# A design review of an antibody Fv against a YcxB-like domain protein

## The starting design and how it sits

The target is a YcxB-like protein domain-containing protein, and the chain used here may be one domain of it. The binder is an antibody Fv, with a heavy-chain and a light-chain variable domain. All structures and binding outcomes below are computed by a prediction model; none has been measured in an assay.

Target sequence: MTKINWGKGGSFNHGRVEGTDYRCERYAIGDKDNKEYWYMLADNHLTYLCAKGPFSTVEERDQHIIKEVEKRHESTNHR

Starting design: VH: DVQLVESGGGLVQPGGSLRLSCTVSGISISNNIMTWVRQAPGKGLEYIGYILPDGATGYADSVKGRFTISKDTSKNTVYLQMNSLRAEDTAVYYCARAAVVGRYLDLWGQGTLVTVSS VL: DIQMTQSPSTLSASVGDRVTITCQSSQNEDNELDVSWYQQKPGKAPKLLIYWADTLESGVPSRFSGSGSGTEFTLTISSLQPDDFATYYCAGSYNPLRITFGQGTKLEIK

Folding the sequences together gives this model.
Amino acid sequence: MTKINWGKGGSFNHGRVEGTDYRCERYAIGDKDNKEYWYMLADNHLTYLCAKGPFSTVEERDQHIIKEVEKRHESTNHR
Amino acid sequence: DVQLVESGGGLVQPGGSLRLSCTVSGISISNNIMTWVRQAPGKGLEYIGYILPDGATGYADSVKGRFTISKDTSKNTVYLQMNSLRAEDTAVYYCARAAVVGRYLDLWGQGTLVTVSS
Amino acid sequence: DIQMTQSPSTLSASVGDRVTITCQSSQNEDNELDVSWYQQKPGKAPKLLIYWADTLESGVPSRFSGSGSGTEFTLTISSLQPDDFATYYCAGSYNPLRITFGQGTKLEIK
Repeated sequence: MTKINWGKGGSFNHGRVEGTDYRCERYAIGDKDNKEYWYMLADNHLTYLCAKGPFSTVEERDQHIIKEVEKRHESTNHR
Repeated sequence: DVQLVESGGGLVQPGGSLRLSCTVSGISISNNIMTWVRQAPGKGLEYIGYILPDGATGYADSVKGRFTISKDTSKNTVYLQMNSLRAEDTAVYYCARAAVVGRYLDLWGQGTLVTVSS
Repeated sequence: DIQMTQSPSTLSASVGDRVTITCQSSQNEDNELDVSWYQQKPGKAPKLLIYWADTLESGVPSRFSGSGSGTEFTLTISSLQPDDFATYYCAGSYNPLRITFGQGTKLEIK
């Protein structure tokens, strides 16, 4: 099961995707009544891969990170 | 070596337009987040906006609607189109690369001066 | 938007002194604020020193350090060197759409 290890302190919004070469950054746009959740994905050299959103909930965004990483990880392994 | 070089600065009248260029070497803008930051003479730094690899942009409220960030990946160049210029837009304009996923600026150009004056 | 307020505006110190610069954010809603620090010498572009509040950028001397959480952050120079004469900026960021710089702290060597 793919897991995201979120940072603490200053790196709270930066995630290390355990067992893979992927990192992610979580963020939100809008005010508290209309928040849209987003993420960015990067490789282990911190090269930008994509930005995805909007998601209406944090849970929906986080699940999408996992699915996106799993898709990319499978693609690398299926040569 | 990574190098960011701004150009296109100069003297322009209020209400006028100017396009700045940031030519990048050593990294590809096609997979990097690029930003613009300005500094009025004797003043602090002001974030202008960004362009993502997929072309999405965002702007500070002070310039929204007047400034447009674009890029030409075949030339490895980022642009800042500035319209409806005002005296308060007088500044040194820097381009910068946002390191990893977009929240801090680890590579900077040396800047180009824009002076808006009649 | 968030506001980043630095103090002091100007700081005078001697070579060898320990120097601390403070940056206060107006909010840290949902604990989403990232903080970075930059050094700028006269006539030069800014240079990244610290990211994620406390992580030292590669090539930056170890006498520089960052700390803080919530709404209060500090940059410390443990033993001031002549090369450290510069203006220092903090920056706070909720997301890629908004990066806000503090007004700057000019560090003058006595």

Residues are numbered sequentially along each chain, not by an antibody scheme.

In the starting model, both chains share the epitope. Heavy-chain Asn31 and Ile33 in CDR-H1 and Pro53 in CDR-H2 cover the target's Thr47, Met40 and Tyr48. In CDR-H3, Val101 packs against the target's Glu25, while Arg103 forms a salt bridge with that glutamate and hydrogen-bonds through its side chain to the backbone of Arg26. On the light chain, CDR-L1 lies along the target's Phe12, Asn13 and Lys35, Trp52 in CDR-L2 covers Gly10, Ser11 and His14, and Asn95 and Pro96 in CDR-L3 rest on Tyr27. One awkward feature is light-chain Asp34, which sits close to Glu25, a residue of like charge.

## Light-chain CDR-L3 over Tyr27

Trial 1 makes the light-chain mutation Leu97Tyr. After Leu97Tyr, the binder is predicted to hold on to the target far more tightly than the starting design does, and the variant becomes the current lead. Leu97 has no steady target contact; Tyr97 packs on the target's Tyr27 and Met40 and hydrogen-bonds to Tyr27. Tyrosine plausibly suits this spot because it offers both an aromatic face and a polar hydroxyl. Heavy-chain Val101 also gains contact with the target's Leu41 and Ala42, and the like-charge approach of Asp34 to Glu25 disappears.

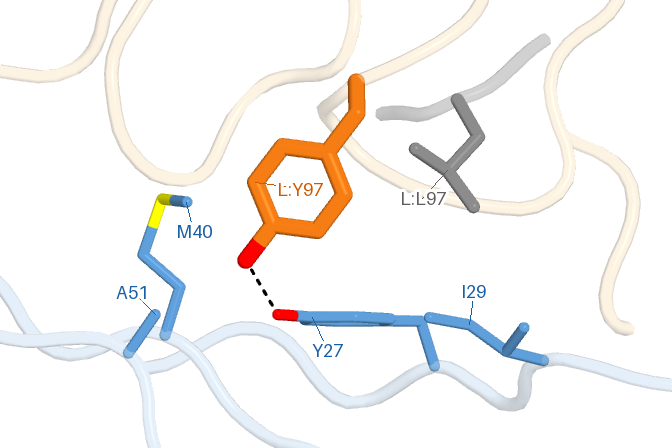
Light-chain Leu97Tyr, with the old side chain in gray, the new one in orange and the target's Tyr27, Ile29, Met40 and Ala51 in blue. Here and below, any dashes link polar atoms that lie close in one sampled model; the text counts only contacts that most of the models share.

Trial 2 makes the light-chain mutation Asn95Asp. With it in place, the binder appears, in the model, to underperform the current lead, which stays as it was. Residue 95 packs on the target's Tyr27 before and after, so its own contact does not explain the result. The added negative charge may be unwelcome in a region that includes the target's Glu25. Elsewhere, heavy-chain Val101 loses its backbone hydrogen bond to His14 and its packing on Met40 and Leu41.

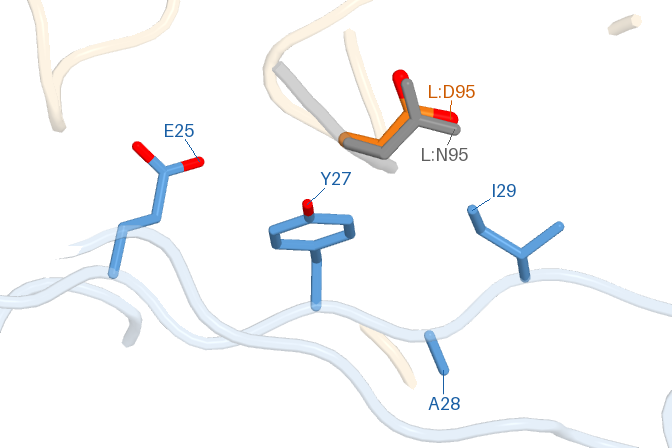
Light-chain Asn95Asp, with the target's Glu25, Tyr27, Ala28 and Ile29.

## The first loops and their neighbors

Trial 3 pairs heavy-chain Asn31Ile with light-chain Glu29Phe. In this double variant, recognition of the target is predicted to be far poorer, and the current lead stands. In the lead, Asn31 packs on the target's Thr47, while Glu29 packs on Lys32 and forms a salt bridge with Lys35. The model places neither replacement with confidence. Both swaps exchange a polar side chain for a hydrophobic one, and Phe29 cannot pair with a lysine, which may contribute; the two effects cannot be separated.

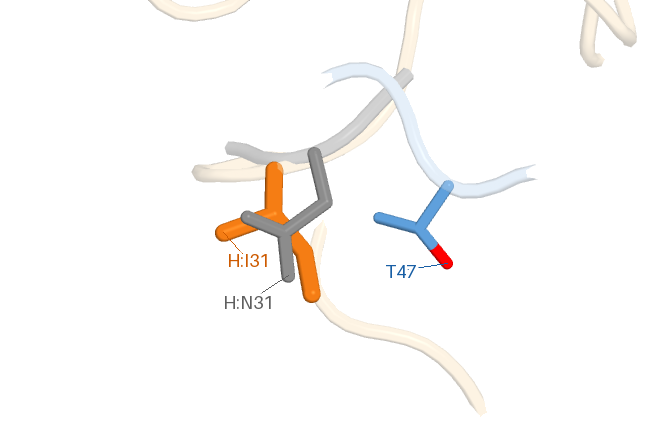
Heavy-chain Asn31Ile, one of the two mutations in this trial, with the target's Thr47.

Trial 4 pairs heavy-chain Thr57Lys, in CDR-H2, with light-chain Val35Leu, in CDR-L1. Think of the pair as a predicted upgrade to binding, plain in size; both mutations carry forward into the current lead. Neither position has a steady target contact before or after, and the one recorded change is a loss, the salt bridge between light-chain Glu29 and the target's Lys35. The contacts do not explain the gain, nor do they show which mutation matters.

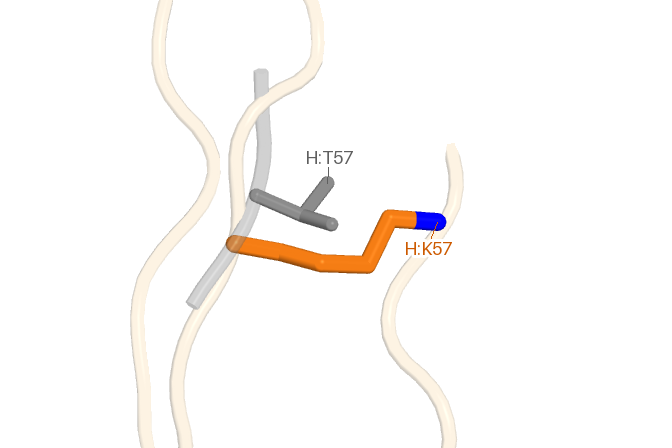
Heavy-chain Thr57Lys, one of the two mutations in this trial, with no target residue close enough to be drawn.

Trial 5 pairs light-chain Asn31Asp with light-chain Tyr97Leu, the latter restoring the starting residue. Binding to the target under this pair is predicted to be impaired, and the current lead stays. Asn31 packs on the target's Phe12 and makes a backbone hydrogen bond to Asn13; Asp31 has no steady contact. Leu97 still packs on Tyr27 but loses the hydrogen bond to it and the packing on Met40. Losing the aromatic, polar side chain at 97 probably hurts, in keeping with Trial 1, though Asp31 may share the blame.

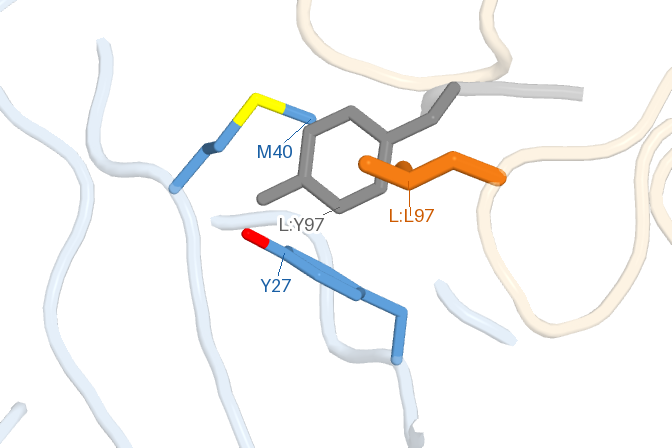
Light-chain Tyr97Leu, one of the two mutations in this trial, with the old binder laid onto the new pose and the target's Tyr27 and Met40 shown.

Trial 6 pairs light-chain Asp34Gly, in CDR-L1, with light-chain Trp52Ser, in CDR-L2. After these mutations, the binder is predicted to hold on to the target far more loosely than the current lead, which is kept. In the lead, Asp34 hydrogen-bonds to the target's Asn13 and His14 and packs on His14. Trp52 packs on Gly10, Ser11 and His14 and also hydrogen-bonds to His14. Neither replacement is placed confidently. Both are much smaller, so the likely cost is lost contact around His14, with the share of each unknown.

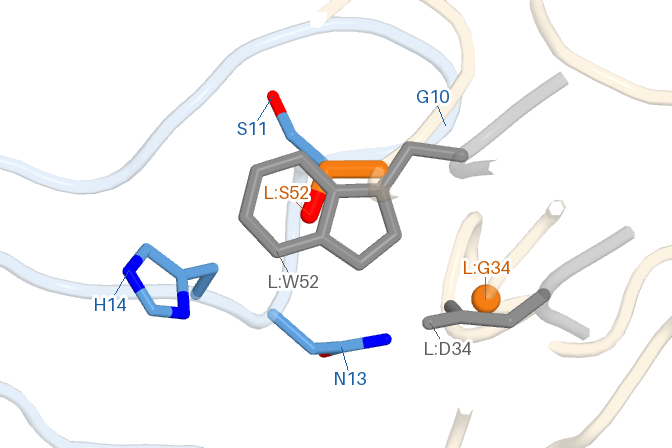
Light-chain Asp34Gly and Trp52Ser, with the target's Gly10, Ser11, Asn13 and His14.

## Heavy-chain contacts from Tyr48 to Glu25

Trial 7 makes the heavy-chain mutation Pro53Leu, in CDR-H2. With it in place, the binder appears, by prediction, to fall far short of the current lead, which does not change. Pro53 packs on the target's Tyr48, whereas the model gives no reliable placement for Leu53. Since leucine is also hydrophobic, greasiness alone does not account for the drop; proline's rigidity may matter here.

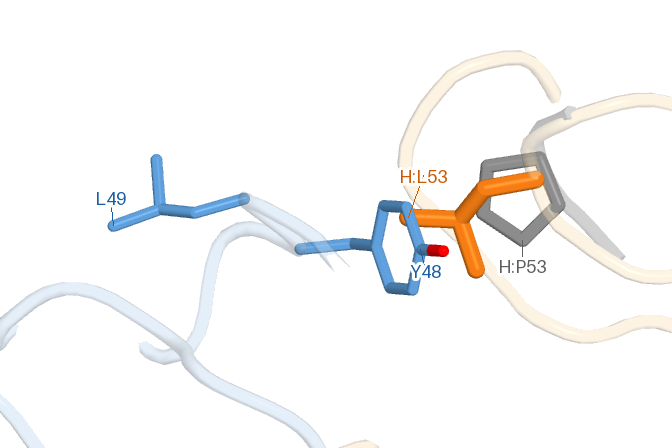
Heavy-chain Pro53Leu, with the variant laid onto the earlier design's pose and the target's Tyr48 and Leu49 shown.

Trial 8 pairs heavy-chain Arg103Asn, in CDR-H3, with light-chain Asn31His, in CDR-L1. Recognition of the target is predicted to be far poorer in this variant, and the current lead remains. Arg103 packs on the target's Asn13, His14 and Glu25, forms a salt bridge with Glu25 and reaches the backbone of Arg26 with a side-chain hydrogen bond. Asn103 keeps only a slight contact with Glu25, and His31 only slight ones with Phe12 and Asn13. Loss of the positive charge facing Glu25 is a likely factor, although the light-chain change is not isolated.

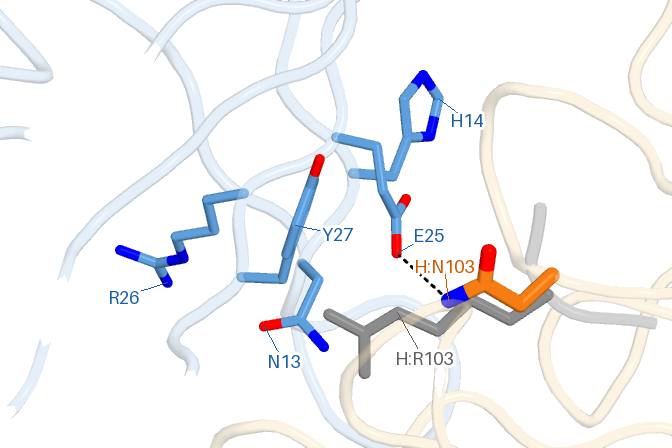
Heavy-chain Arg103Asn, one of the two mutations in this trial, with the target's Asn13, His14, Glu25, Arg26 and Tyr27.

Trial 9 makes the heavy-chain mutation Ile33Val, in CDR-H1. Think of it as a large predicted downgrade to binding; the current lead is unchanged. Ile33 packs on the target's Met40, while Val33 has no steady contact and the whole pose shifts. Valine is slightly smaller, and that may be enough to lose the methionine. Val101 also gives up its backbone hydrogen bond to His14 and its packing on Leu41 and Ala42.

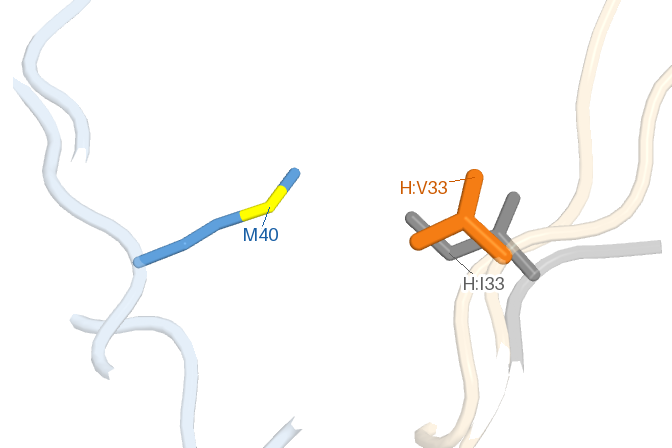
Heavy-chain Ile33Val, with the target's Met40.

Trial 10 makes the light-chain mutation Leu33Ile, in CDR-L1. Binding to the target is predicted to be severely impaired, and the current lead holds its place. Leu33 makes only a marginal contact with the target's Asn13, and Ile33 even gains a backbone-to-backbone hydrogen bond with Gly10. The local contacts therefore do not explain the loss. Across the interface, heavy-chain Val101 loses its backbone hydrogen bond to His14 and its packing on Met40 and Leu41.

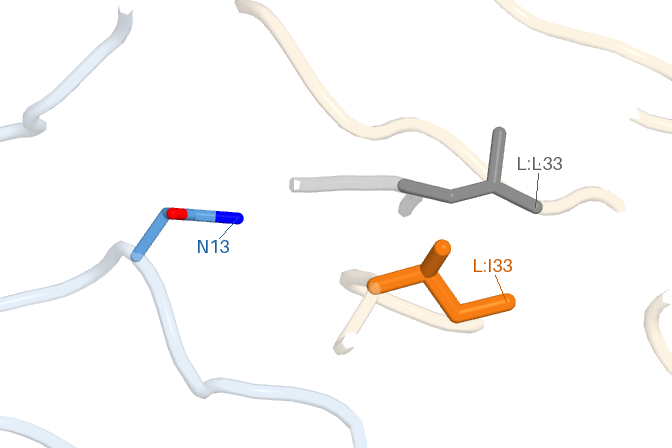
Light-chain Leu33Ile, with the target's Asn13.

Trial 11 pairs heavy-chain Asn31Arg with heavy-chain Arg103Ser. After the pair, the binder is expected to hold on to the target far more loosely than the current lead, which stays. Arg31 still packs on the target's Thr47. Ser103 keeps a hydrogen bond to Glu25 but loses the salt bridge, the packing and the bond to the Arg26 backbone. As in Trial 8, a neutral residue replaces the charge facing Glu25, a likely but not isolated cause.

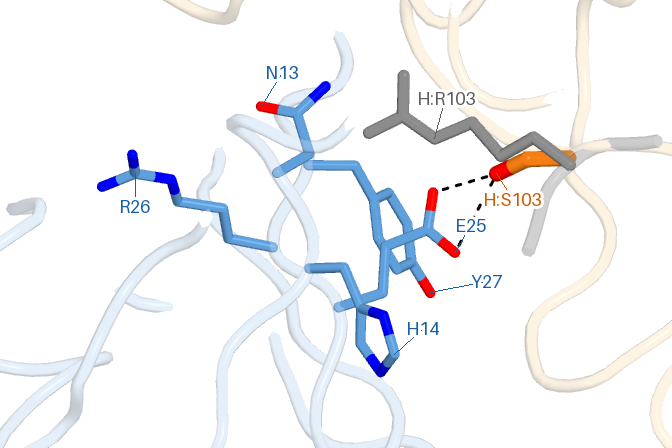
Heavy-chain Arg103Ser, one of the two mutations in this trial, with the target's Asn13, His14, Glu25, Arg26 and Tyr27.

## Light-chain position 32 and the CDR-H3 tip

Trial 12 makes the light-chain mutation Glu32Gln, in CDR-L1. With it in place, the binder appears, in the model, to outbind the current lead by a plain margin, and it becomes the new lead. Residue 32 keeps its backbone hydrogen bond to the target's Asn13. The side chain gives up a salt bridge with Lys35 and instead hydrogen-bonds to the backbone of Ala28. A neutral, polar amide seems to suit this spot better than a charge, even though light-chain Tyr97 loses its packing on Met40.

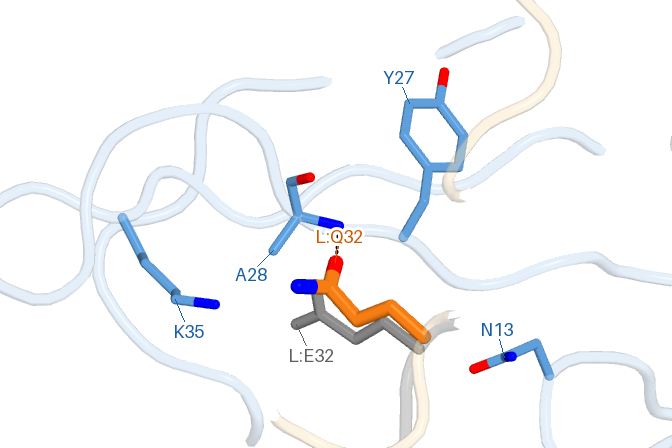
Light-chain Glu32Gln, with the target's Asn13, Tyr27, Ala28 and Lys35.

Trial 13 makes the heavy-chain mutation Val101Ile, in CDR-H3. In this variant, recognition of the target is predicted to be far poorer, and the current lead is retained. Val101 makes a backbone hydrogen bond to the target's His14 and packs on Cys24, Glu25, Met40, Leu41 and Ala42. Ile101 loses that bond and the contacts with Met40 and Leu41, while touching His14 and Arg23 instead. The extra bulk probably disturbs a close fit; neighboring Arg103 also loses its packing on Asn13 and Glu25.

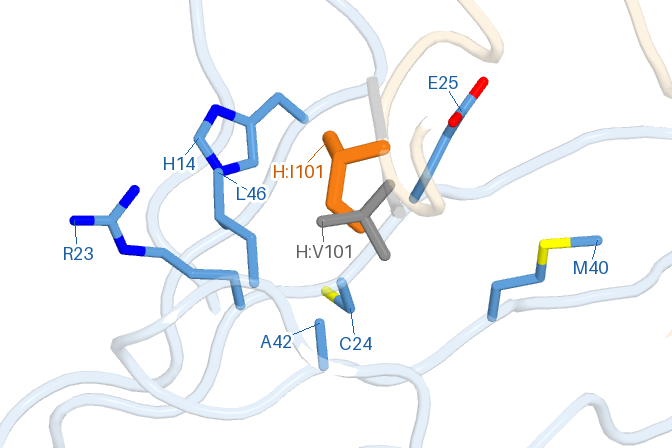
Heavy-chain Val101Ile, with the target's His14, Arg23, Cys24, Glu25, Met40, Ala42 and Leu46.

Trial 14 makes the heavy-chain mutation Val101Leu. Think of it as a predicted downgrade to binding, plain rather than large, with the current lead kept. Leu101 still packs on the target's Cys24, Glu25, Met40 and Ala42, but loses Leu41 and the backbone hydrogen bond to His14. Again, a larger side chain may fit less well. A regained salt bridge between light-chain Glu29 and Lys35 does not make up for it.

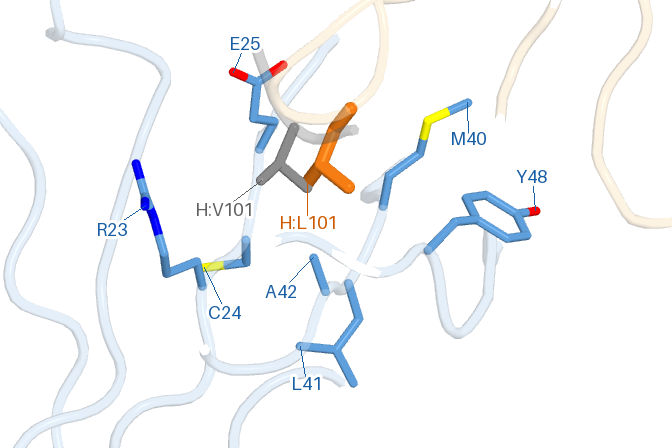
Heavy-chain Val101Leu, with the target's Arg23, Cys24, Glu25, Met40, Leu41, Ala42 and Tyr48.

## Back to CDR-L3 and CDR-H2

Trial 15 makes the light-chain mutation Pro96Val, in CDR-L3. Binding to the target is predicted to be severely impaired, and the current lead stands. Pro96 packs on the target's Glu25, Tyr27 and Met40. Val96 makes only faint contacts with Ala28, Gly30 and Lys35, and the pose shifts. Valine is hydrophobic too, so the loss of proline's rigid shape is a possible reason.

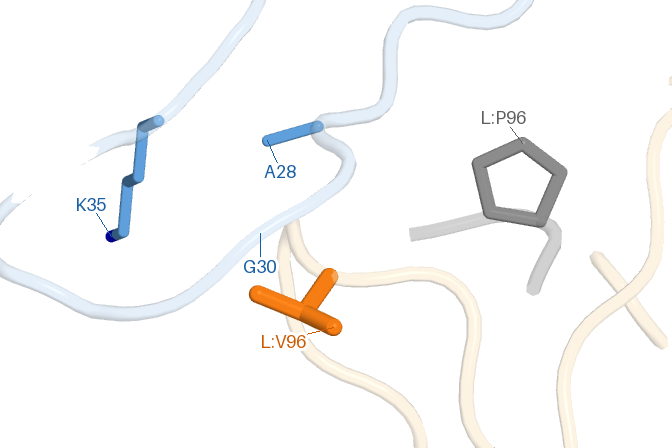
Light-chain Pro96Val, with the old binder laid onto the new pose and the target's Ala28, Gly30 and Lys35 shown.

Trial 16 makes the heavy-chain mutation Leu52Gly, in CDR-H2. After it, the binder is predicted to hold on to the target about as tightly as the current lead, which is not replaced. Leu52 makes only a marginal contact with the target's Tyr48, and Gly52 makes none, so there is little side-chain contact to lose. Light-chain Tyr97 regains packing on Met40 but drops its hydrogen bond to Tyr27.

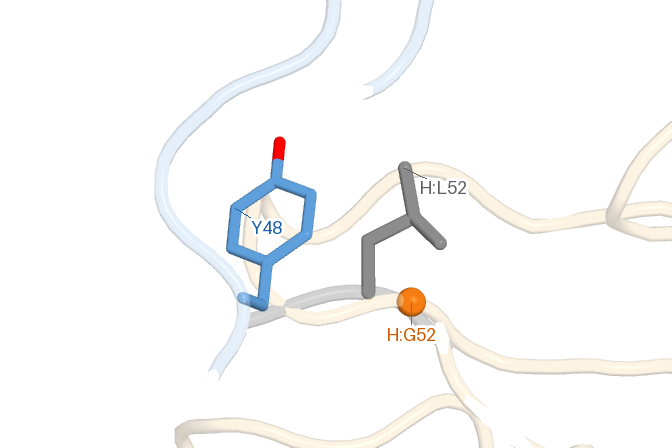
Heavy-chain Leu52Gly, with the target's Tyr48.

## The best design

The overall best is the lead from Trial 12. It differs from the start by light-chain Leu97Tyr, Val35Leu and Glu32Gln and heavy-chain Thr57Lys. It is predicted to bind far better than the starting design, through an interface modelled with confidence.

Final design: VH: DVQLVESGGGLVQPGGSLRLSCTVSGISISNNIMTWVRQAPGKGLEYIGYILPDGAKGYADSVKGRFTISKDTSKNTVYLQMNSLRAEDTAVYYCARAAVVGRYLDLWGQGTLVTVSS VL: DIQMTQSPSTLSASVGDRVTITCQSSQNEDNQLDLSWYQQKPGKAPKLLIYWADTLESGVPSRFSGSGSGTEFTLTISSLQPDDFATYYCAGSYNPYRITFGQGTKLEIK

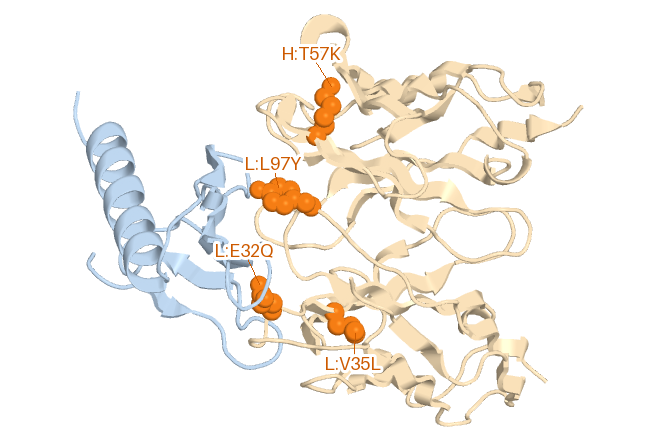
The whole final complex, with the target in pale blue, the binder in pale orange and the side chains that differ from the start as orange spheres.

## What this target wants from a binder

The predictions favor an aromatic, polar side chain at light-chain 97, where tyrosine meets the target's Tyr27. Next to it, they favor proline at 96 and a neutral asparagine at 95. At light-chain 32, neutral glutamine is preferred to glutamate.

On the heavy chain, they favor valine at 101; both larger replacements lose its backbone hydrogen bond to His14. Isoleucine at 33 and proline at 53 are also preferred to the close hydrophobic substitutes tried, against Met40 and Tyr48 respectively. Arginine at 103 very probably matters for its charge opposite Glu25, though it was only ever changed alongside another residue.

Light-chain Asp34 and Trp52 appear to anchor the region around His14, but they were only replaced together. Evidence on heavy-chain Asn31 and light-chain Asn31 and Glu29 is similarly entangled. Light-chain Leu33 is best left alone despite its slight contact, while heavy-chain Leu52 looks tolerant, at least of glycine. The Thr57Lys and Val35Leu pair is worth keeping, without a contact-based reason. Above all, the predictions advise against added negative charge at light-chain 95, and against assuming that a similar hydrophobic residue will fit equally well.